Nanobody substitutions at the CopZ interface

The binding site on the bacterial copper chaperone CopZ poses a problem of mixed chemistry. Its helices and loops present small residues such as glycine, alanine and cysteine, which offer little side-chain surface to grip, alongside both lysines and acidic residues. A binder has to fit the small residues while accommodating charges of either sign.

Target sequence: MAVATIEVQGMTCQGCVKSVTKALQAVDGVTSTDVSLEKNQATVTYEEGKTTVSDLKLAIEDAGYDVA

Starting nanobody sequence: QVQLVESGGGLVQAGGSLRLSCAASGFTEKKYNWYWYRQAPGKEREWVAAIFVFDGATEYADSVKGRFTISRDNAKNTVYLQMNSLKPEDTAVYYCYVWRSGDYWGQGTQVTVSA

The two are predicted to dock like this:
């Protein structure tokens, strides 16, 4: 298990937290997520070998947000 | 050049309905979320509704749940806000908003709900 903290730009409401969470949880290998609107961050626990930080970032971008 | 244009605002009696539209142009990417915000006189701008590109899910502020419906017409690159059972408290300027590498706001459309 690994943990990544990804900076997310464009989250403006509590519904955005839910949207980012759904997008990350759809990635195979993700076991937990903690998305913070006030910190502009997503903290993701995932299985190395099933996914990578690059895949997680792409999932966030495909959901309509920017990653830093 | 990104542009958002709202329309459909006006004066309506309490209990009435209005449908707002927001047409977008100038976006080169199609993966973006749509938001409606509003600002009443003397108050801060507040979020009202969102529709998300990931799965088409919608979310609403508690103050408008069950009365307002956001929807999207991808062919027209337009988002709508159907406002039913309007209350005087809904009086505000309503703004369409998109995030894509920056904030994009429309000019706003006035909604006035009389008692």
């Amino acid at each position: 298990m690994a943990v990544a903290t990804i900076e997310v730009q464009g989250m403006t409401c509590q519904g955005c937290v839910k949207s980012v969470t759904k997008a990350l949880q759809a990635v195979d290998g993700v076991t937990s997520t903690d998305v913070s609107l006030e910190k502009n961050q997503a903290t993701v626990t995932y299985e190395e070998g099933k996914t990578t930080v690059s895949d997680l970032k792409l999932a966030i971008e495909d959901a309509g947000y920017d990653v830093a | 050049q990104v542009q958002l244009v709202e329309s459909g605002g006006g004066l309506v009696q309490a209990g009435g309905s209005l449908r707002l539209s927001c047409a977008a142009s100038g976006f080169t990417e199609k993966k973006y979320n749509w938001y409606w915000y509003r600002q009443a006189p003397g108050k801060e701008r507040e979020w009202v509704a969102a529709i998300f590109v990931f799965d088409g899910a919608t979310e609403y502020a508690d103050s408008v749940k069950g009365r307002f419906t956001i929807s999207r017409d991808n062919a027209k690159n337009t988002v709508y806000l159907q406002m039913n059972s309007l209350k005087p408290e809904d009086t505000a300027v309503y703004y369409c908003y998109v995030w894509r590498s920056g904030d994009y706001w429309g000019q706003g459309t006035q909604v006035t709900v009389s008692a």

All structures and binding outcomes here are computed predictions, not assay results. Numbering runs sequentially along each chain, not by an antibody scheme, and residues belong to the nanobody unless marked as the target's. Each mutant is built from and compared with the reference, meaning the best design so far.

With F52A, the nanobody is predicted to bind far more loosely. In CDR2, the F52 ring lies against target G15, C16 and S19, and the alanine mutant cannot be placed reliably on the target. A broad ring probably covers these small helix residues in a way that a methyl group cannot.

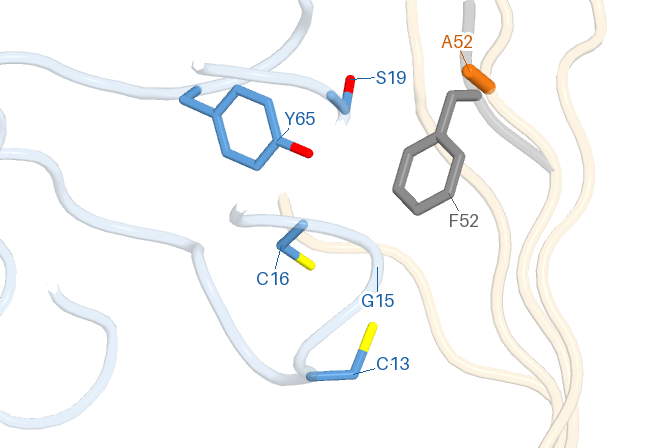
F52A laid onto the earlier design's pose, with the old side chain gray, the new one orange and target residues, including G15, C16 and S19, blue. Throughout, dashed lines are the polar contacts of just the one model drawn; the text follows the consensus of the predictions, so the two can differ.

The binder bearing Y35T performs like the reference in the model. Y35 in CDR1 rests against target C16, whereas threonine makes no lasting contact, and F54 also loses target A63. The tyrosine contact seems dispensable, but the starting design remains the reference.

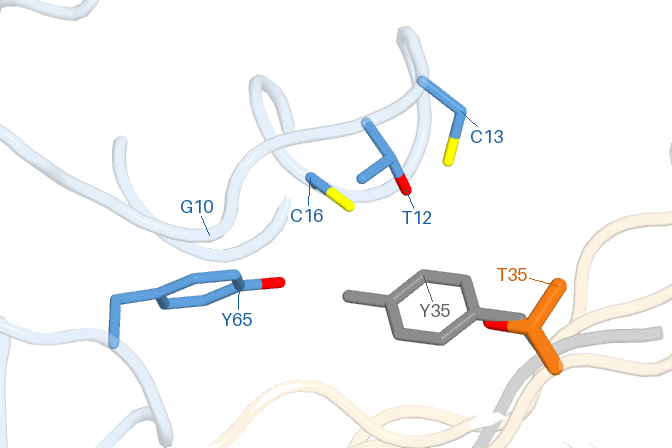
Y35T beside target T12, C13 and C16.

V53A/W99Y appears neutral for predicted binding. In CDR2, alanine only grazes target A63, which valine fitted against. In CDR3, tyrosine keeps contact with target Q9 and G10 and hydrogen-bonds to target Q9 instead of D66. Gains elsewhere at target G64 and Y65 may offset losses at target T12. Neither substitution is kept.

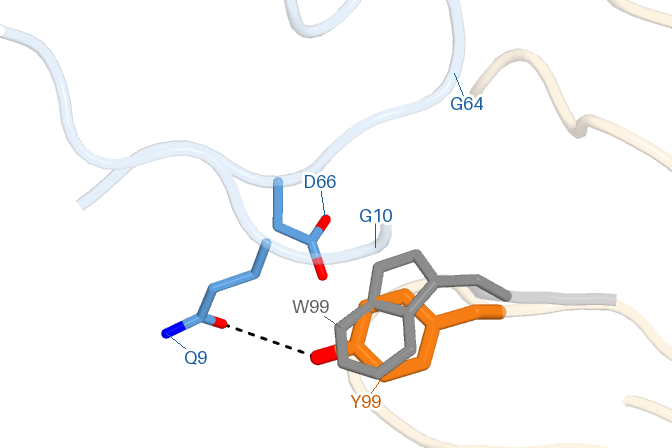
W99Y beside target Q9, G10 and D66.

The Y35H mutant, modelled with the target, is seemingly a stronger binder. Histidine trades the tyrosine's packing against target C16 for light contact with target T12, C13 and C16, while N33 settles against target Y65. A compact polar ring may leave its neighbours room to fit. This mutant becomes the reference.

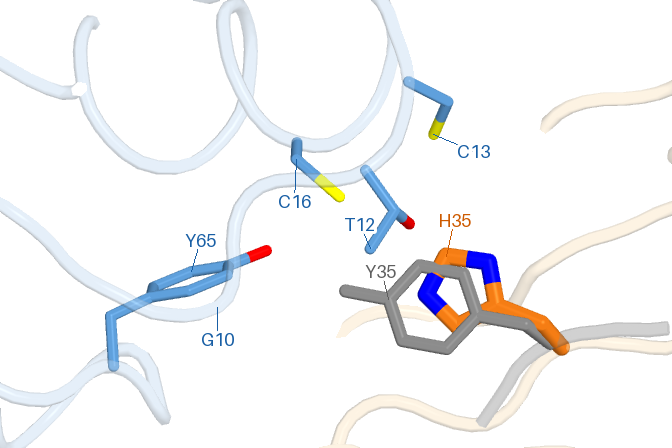
Y35H beside target T12, C13, C16 and Y65.

With H35W/D55G, predicted binding is far looser. Tryptophan gains a hydrogen bond to target T12 and packing against target C16, but glycine removes the CDR2 salt bridge to target K22. N33 also loses its packing against target Y65, and W99 its hydrogen bond to target D66. Either substitution could be responsible.

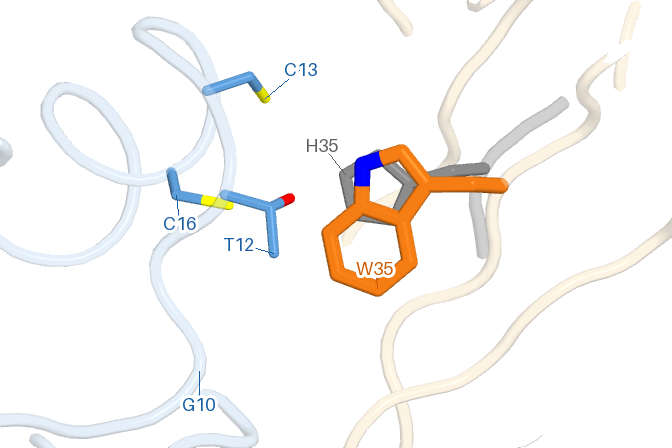
H35W beside target T12, C13 and C16.

The binder bearing A57S/W99S is predicted to outperform the reference. Position 57 in CDR2 only brushes target K22 before and after. S99 keeps contact with target G10 but gives up target Q9 and D66, while R100 gains packing against target Y65. Less bulk may help the adjacent arginine settle, though neither substitution is tested alone. Both are carried forward.

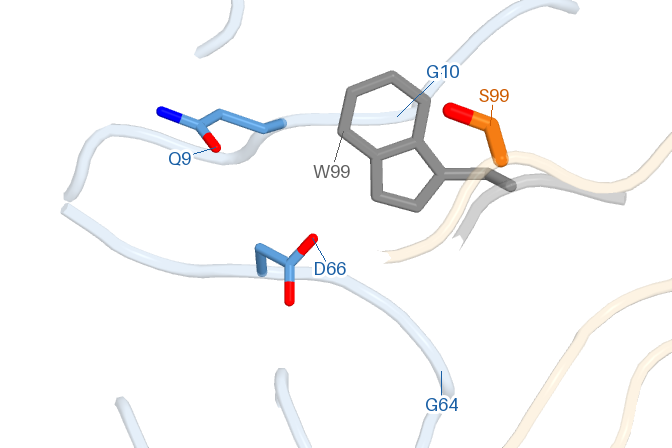
W99S beside target Q9, G10 and D66.

H35W/R100K appears to compromise computed binding severely. Tryptophan again reaches target T12 and C16, but framework residues Y37 and W47 lose target T12 and C13, and N33 no longer lies against target Y65. In CDR3, lysine stays near target D66 without the arginine's salt bridge. Crowding at 35 and poorer charge pairing could both contribute.

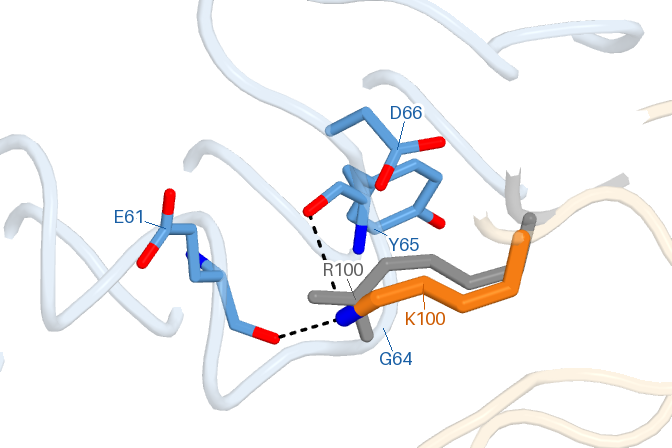
R100K beside target E61, G64, Y65 and D66.

The K31I/R100K mutant is modelled as a far weaker binder. In CDR1, isoleucine loses the contact that K31 makes with target D62. K100 retains the salt bridge to target D66, but lacks the arginine's hydrogen bond to the target E61 backbone and its packing against target Y65. Charge alone may not suffice at 100, although K31I confounds that reading.

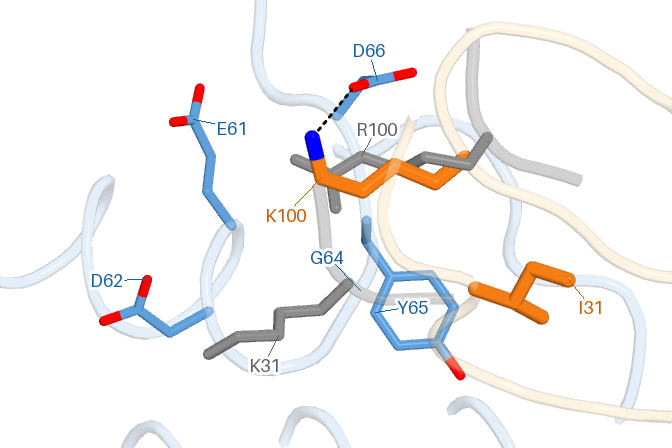
K31I and R100K beside target E61, D62, Y65 and D66.

With H35M/V53I, the nanobody is expected to bind more loosely. Methionine skims target T12, C13 and C16 as histidine does, and isoleucine meets target A63 as valine does. The contacts do not explain the decline.

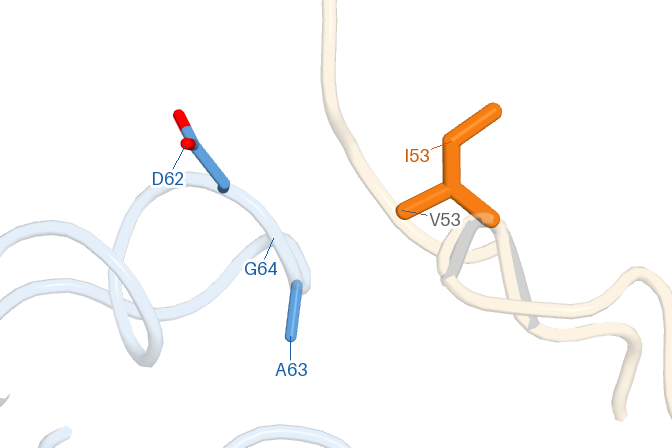
V53I beside target D62, A63 and G64.

The binder bearing N33E/E59F falls far below the reference in the prediction. In the reference, N33 of CDR1 hydrogen-bonds to target Y65 and the target A63 backbone, and E59 of CDR2 forms a salt bridge with target K18. The mutant has no dependable binding geometry. Placing a carboxylate near a backbone carbonyl and removing a charge pair are both plausible causes.

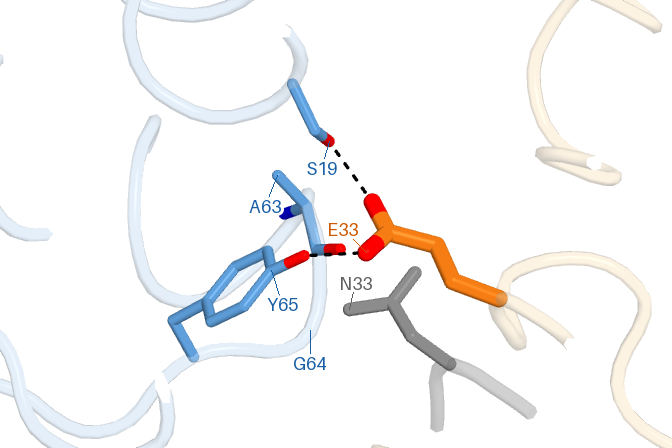
N33E with target S19, A63, G64 and Y65.

K31T/S57G appears to weaken modelled binding. Threonine replaces the lysine's packing against target D62 with glancing contacts along target E61 to A63 and G64, and glycine loses the serine's faint contact with target K22. A long, positive side chain may suit the acidic patch, though its effect is not isolated.

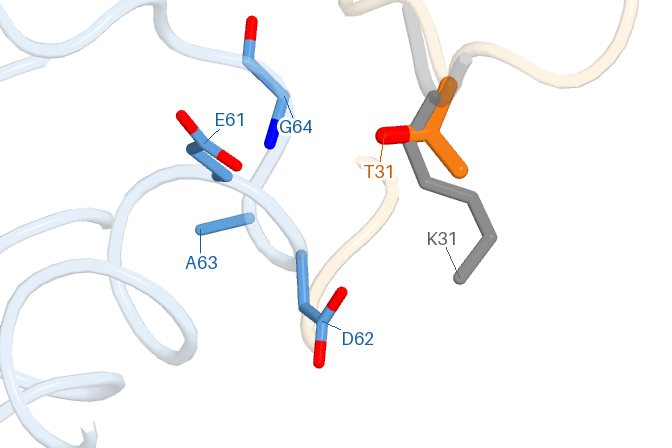
K31T beside target E61, D62, A63 and G64.

The F54P/R100K mutant is computed to be a far weaker binder. In the reference, F54 of CDR2 covers target K22, A23 and A63, while R100 engages target E61 and G64 to D66. No trustworthy complex emerges for the mutant. Proline removes the aromatic surface and may distort the loop, but R100K could share the blame.

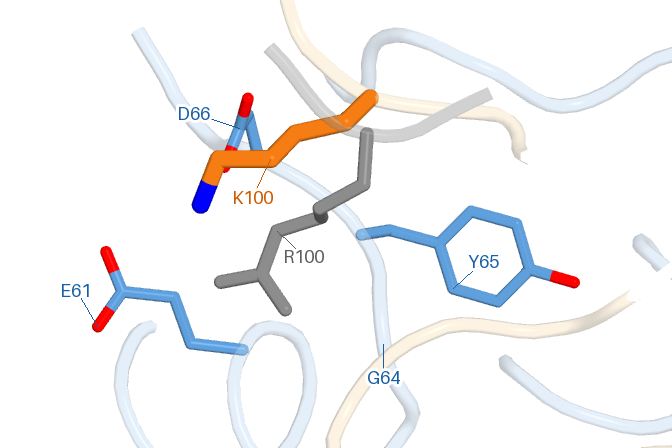
R100K with target E61, G64, Y65 and D66.

With Y97L/R100Y, binding is predicted to be much looser. Leucine loses the contact of Y97 with target T12, and tyrosine at 100 merely grazes target G64, abandoning the arginine's salt bridge and hydrogen bonding. S99 and S101 also release target G10 and D66, suggesting that CDR3 disengages broadly.

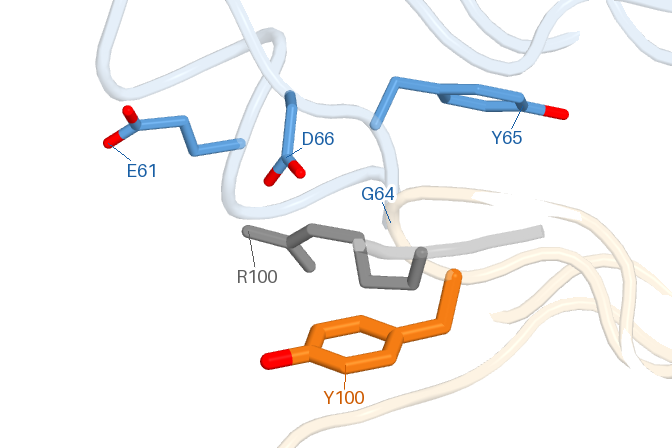
R100Y beside target E61, G64, Y65 and D66.

The binder bearing H35D greatly underperforms the reference in the model. Aspartate loses the histidine's light contact with target T12, C13 and C16. Y37 and Y97 also lose target T12, and S99 loses target G10. Since threonine was tolerated here earlier, negative charge is a likelier cause than small size.

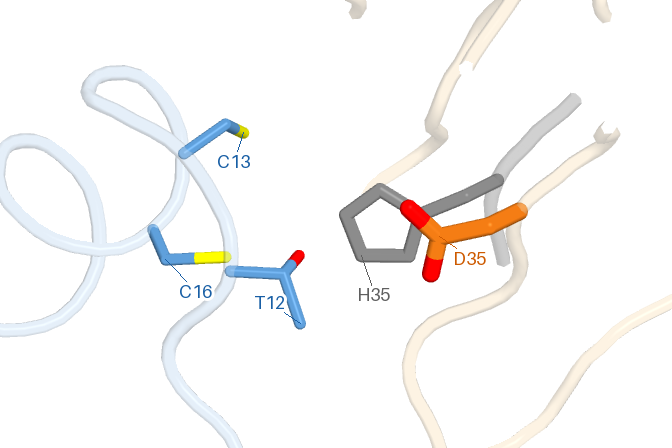
H35D beside target T12, C13 and C16.

T28K/W34I appears to boost predicted binding. Neither CDR1 position makes sustained contact with the target before or after. Elsewhere, S57 gains a hydrogen bond to target K22, Y37 loses its bond to target T12, and E29 comes near the like-charged target D66. These mixed changes do not readily explain the gain, which may be indirect. Both substitutions enter the reference.

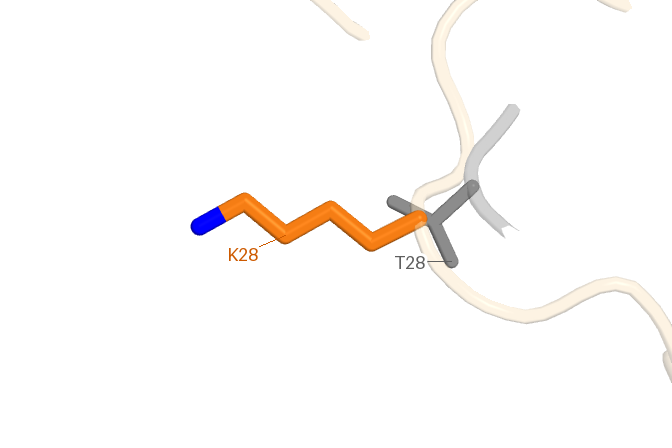
T28K, with no target residue near enough to be drawn.

The N33Y mutant, modelled with the target, is seemingly a far weaker binder. Asparagine hydrogen-bonds to the target A63 backbone and to target Y65, against which it also rests. With tyrosine, the model finds no convincing placement, probably because the ring cannot reproduce the small amide's close polar fit.

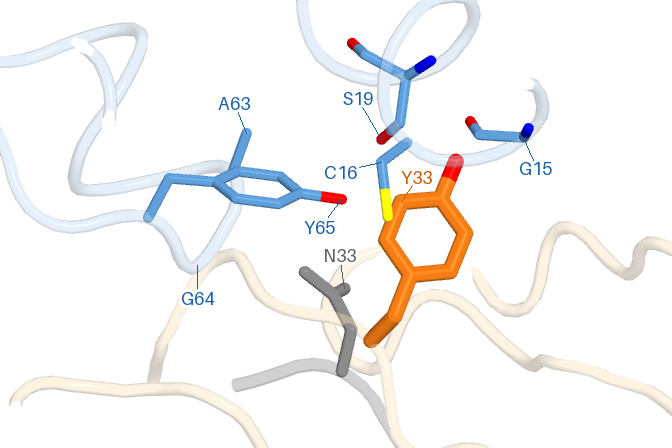
N33Y laid onto the earlier design's pose, near target S19, A63 and Y65.

With F54I/E59D, expected binding is looser. Isoleucine keeps the phenylalanine's partners and adds target S19. The shorter aspartate hydrogen-bonds to the target G15 backbone but loses the salt bridge to target K18, while S57 loses its bond to target K22 and Y97 its contact with target T12. Reach may matter at 59, though the substitutions are not separated.

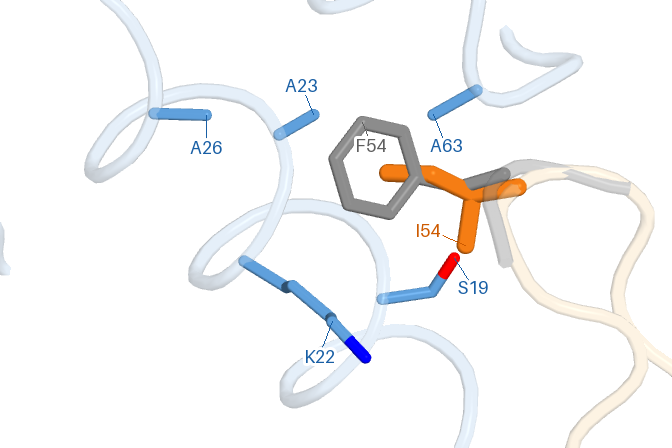
F54I beside target S19, K22, A23 and A63.

The binder bearing N33L/D55T is predicted to fare far worse than the reference. Leucine cannot make the side-chain hydrogen bonds of N33 to target A63 and Y65, and threonine lacks the charge that pairs D55 with target K22. Either loss could explain why the mutant has no well-defined position on the target.

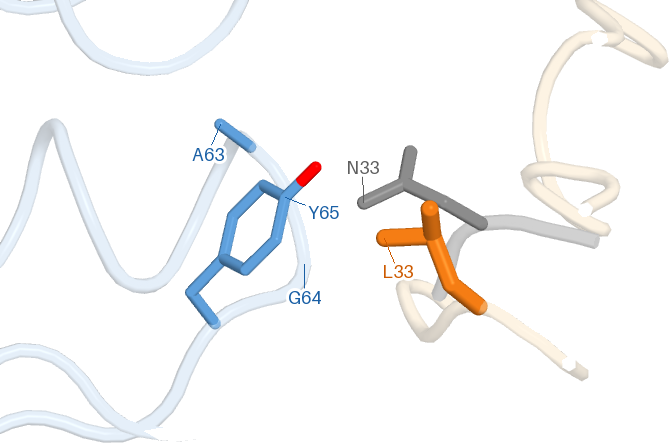
N33L with target A63, G64 and Y65.

The best design overall carries T28K/W34I/Y35H/A57S/W99S and is predicted to bind far better than the starting nanobody, with a confidently modelled interface.

Final sequence: QVQLVESGGGLVQAGGSLRLSCAASGFKEKKYNIHWYRQAPGKEREWVAAIFVFDGSTEYADSVKGRFTISRDNAKNTVYLQMNSLKPEDTAVYYCYVSRSGDYWGQGTQVTVSA

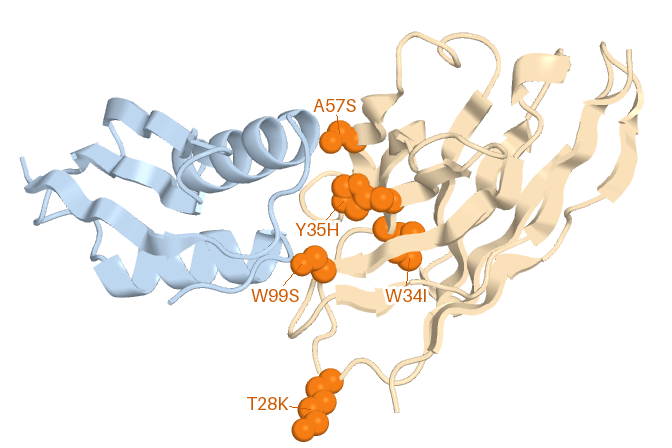
The final complex, with the target pale blue, the binder pale orange and side chains that differ from the start as orange spheres.

The predictions favor an aromatic ring at 52 over target G15, C16 and S19, and a small hydrogen-bonding amide at 33 against target A63 and Y65. At 35 they favor histidine, lightly touching the target's cysteines. Single substitutions support each of these preferences.

Paired substitutions give less certain support to the surrounding charges: K31 by target D62, D55 and E59 opposite target K22 and K18, and R100 linking target D66 to the nearby backbone. They also favor keeping F54 on the target's helices and Y97 against target T12, and adopting A57S/W99S and T28K/W34I as pairs. The predictions disfavor truncating 52, placing bulk at 33 or an acid at 35, and every tested combination containing tryptophan at 35 or a replacement for R100. Added contacts alone are a poor guide, since predicted binding can improve when a side chain touches the target less.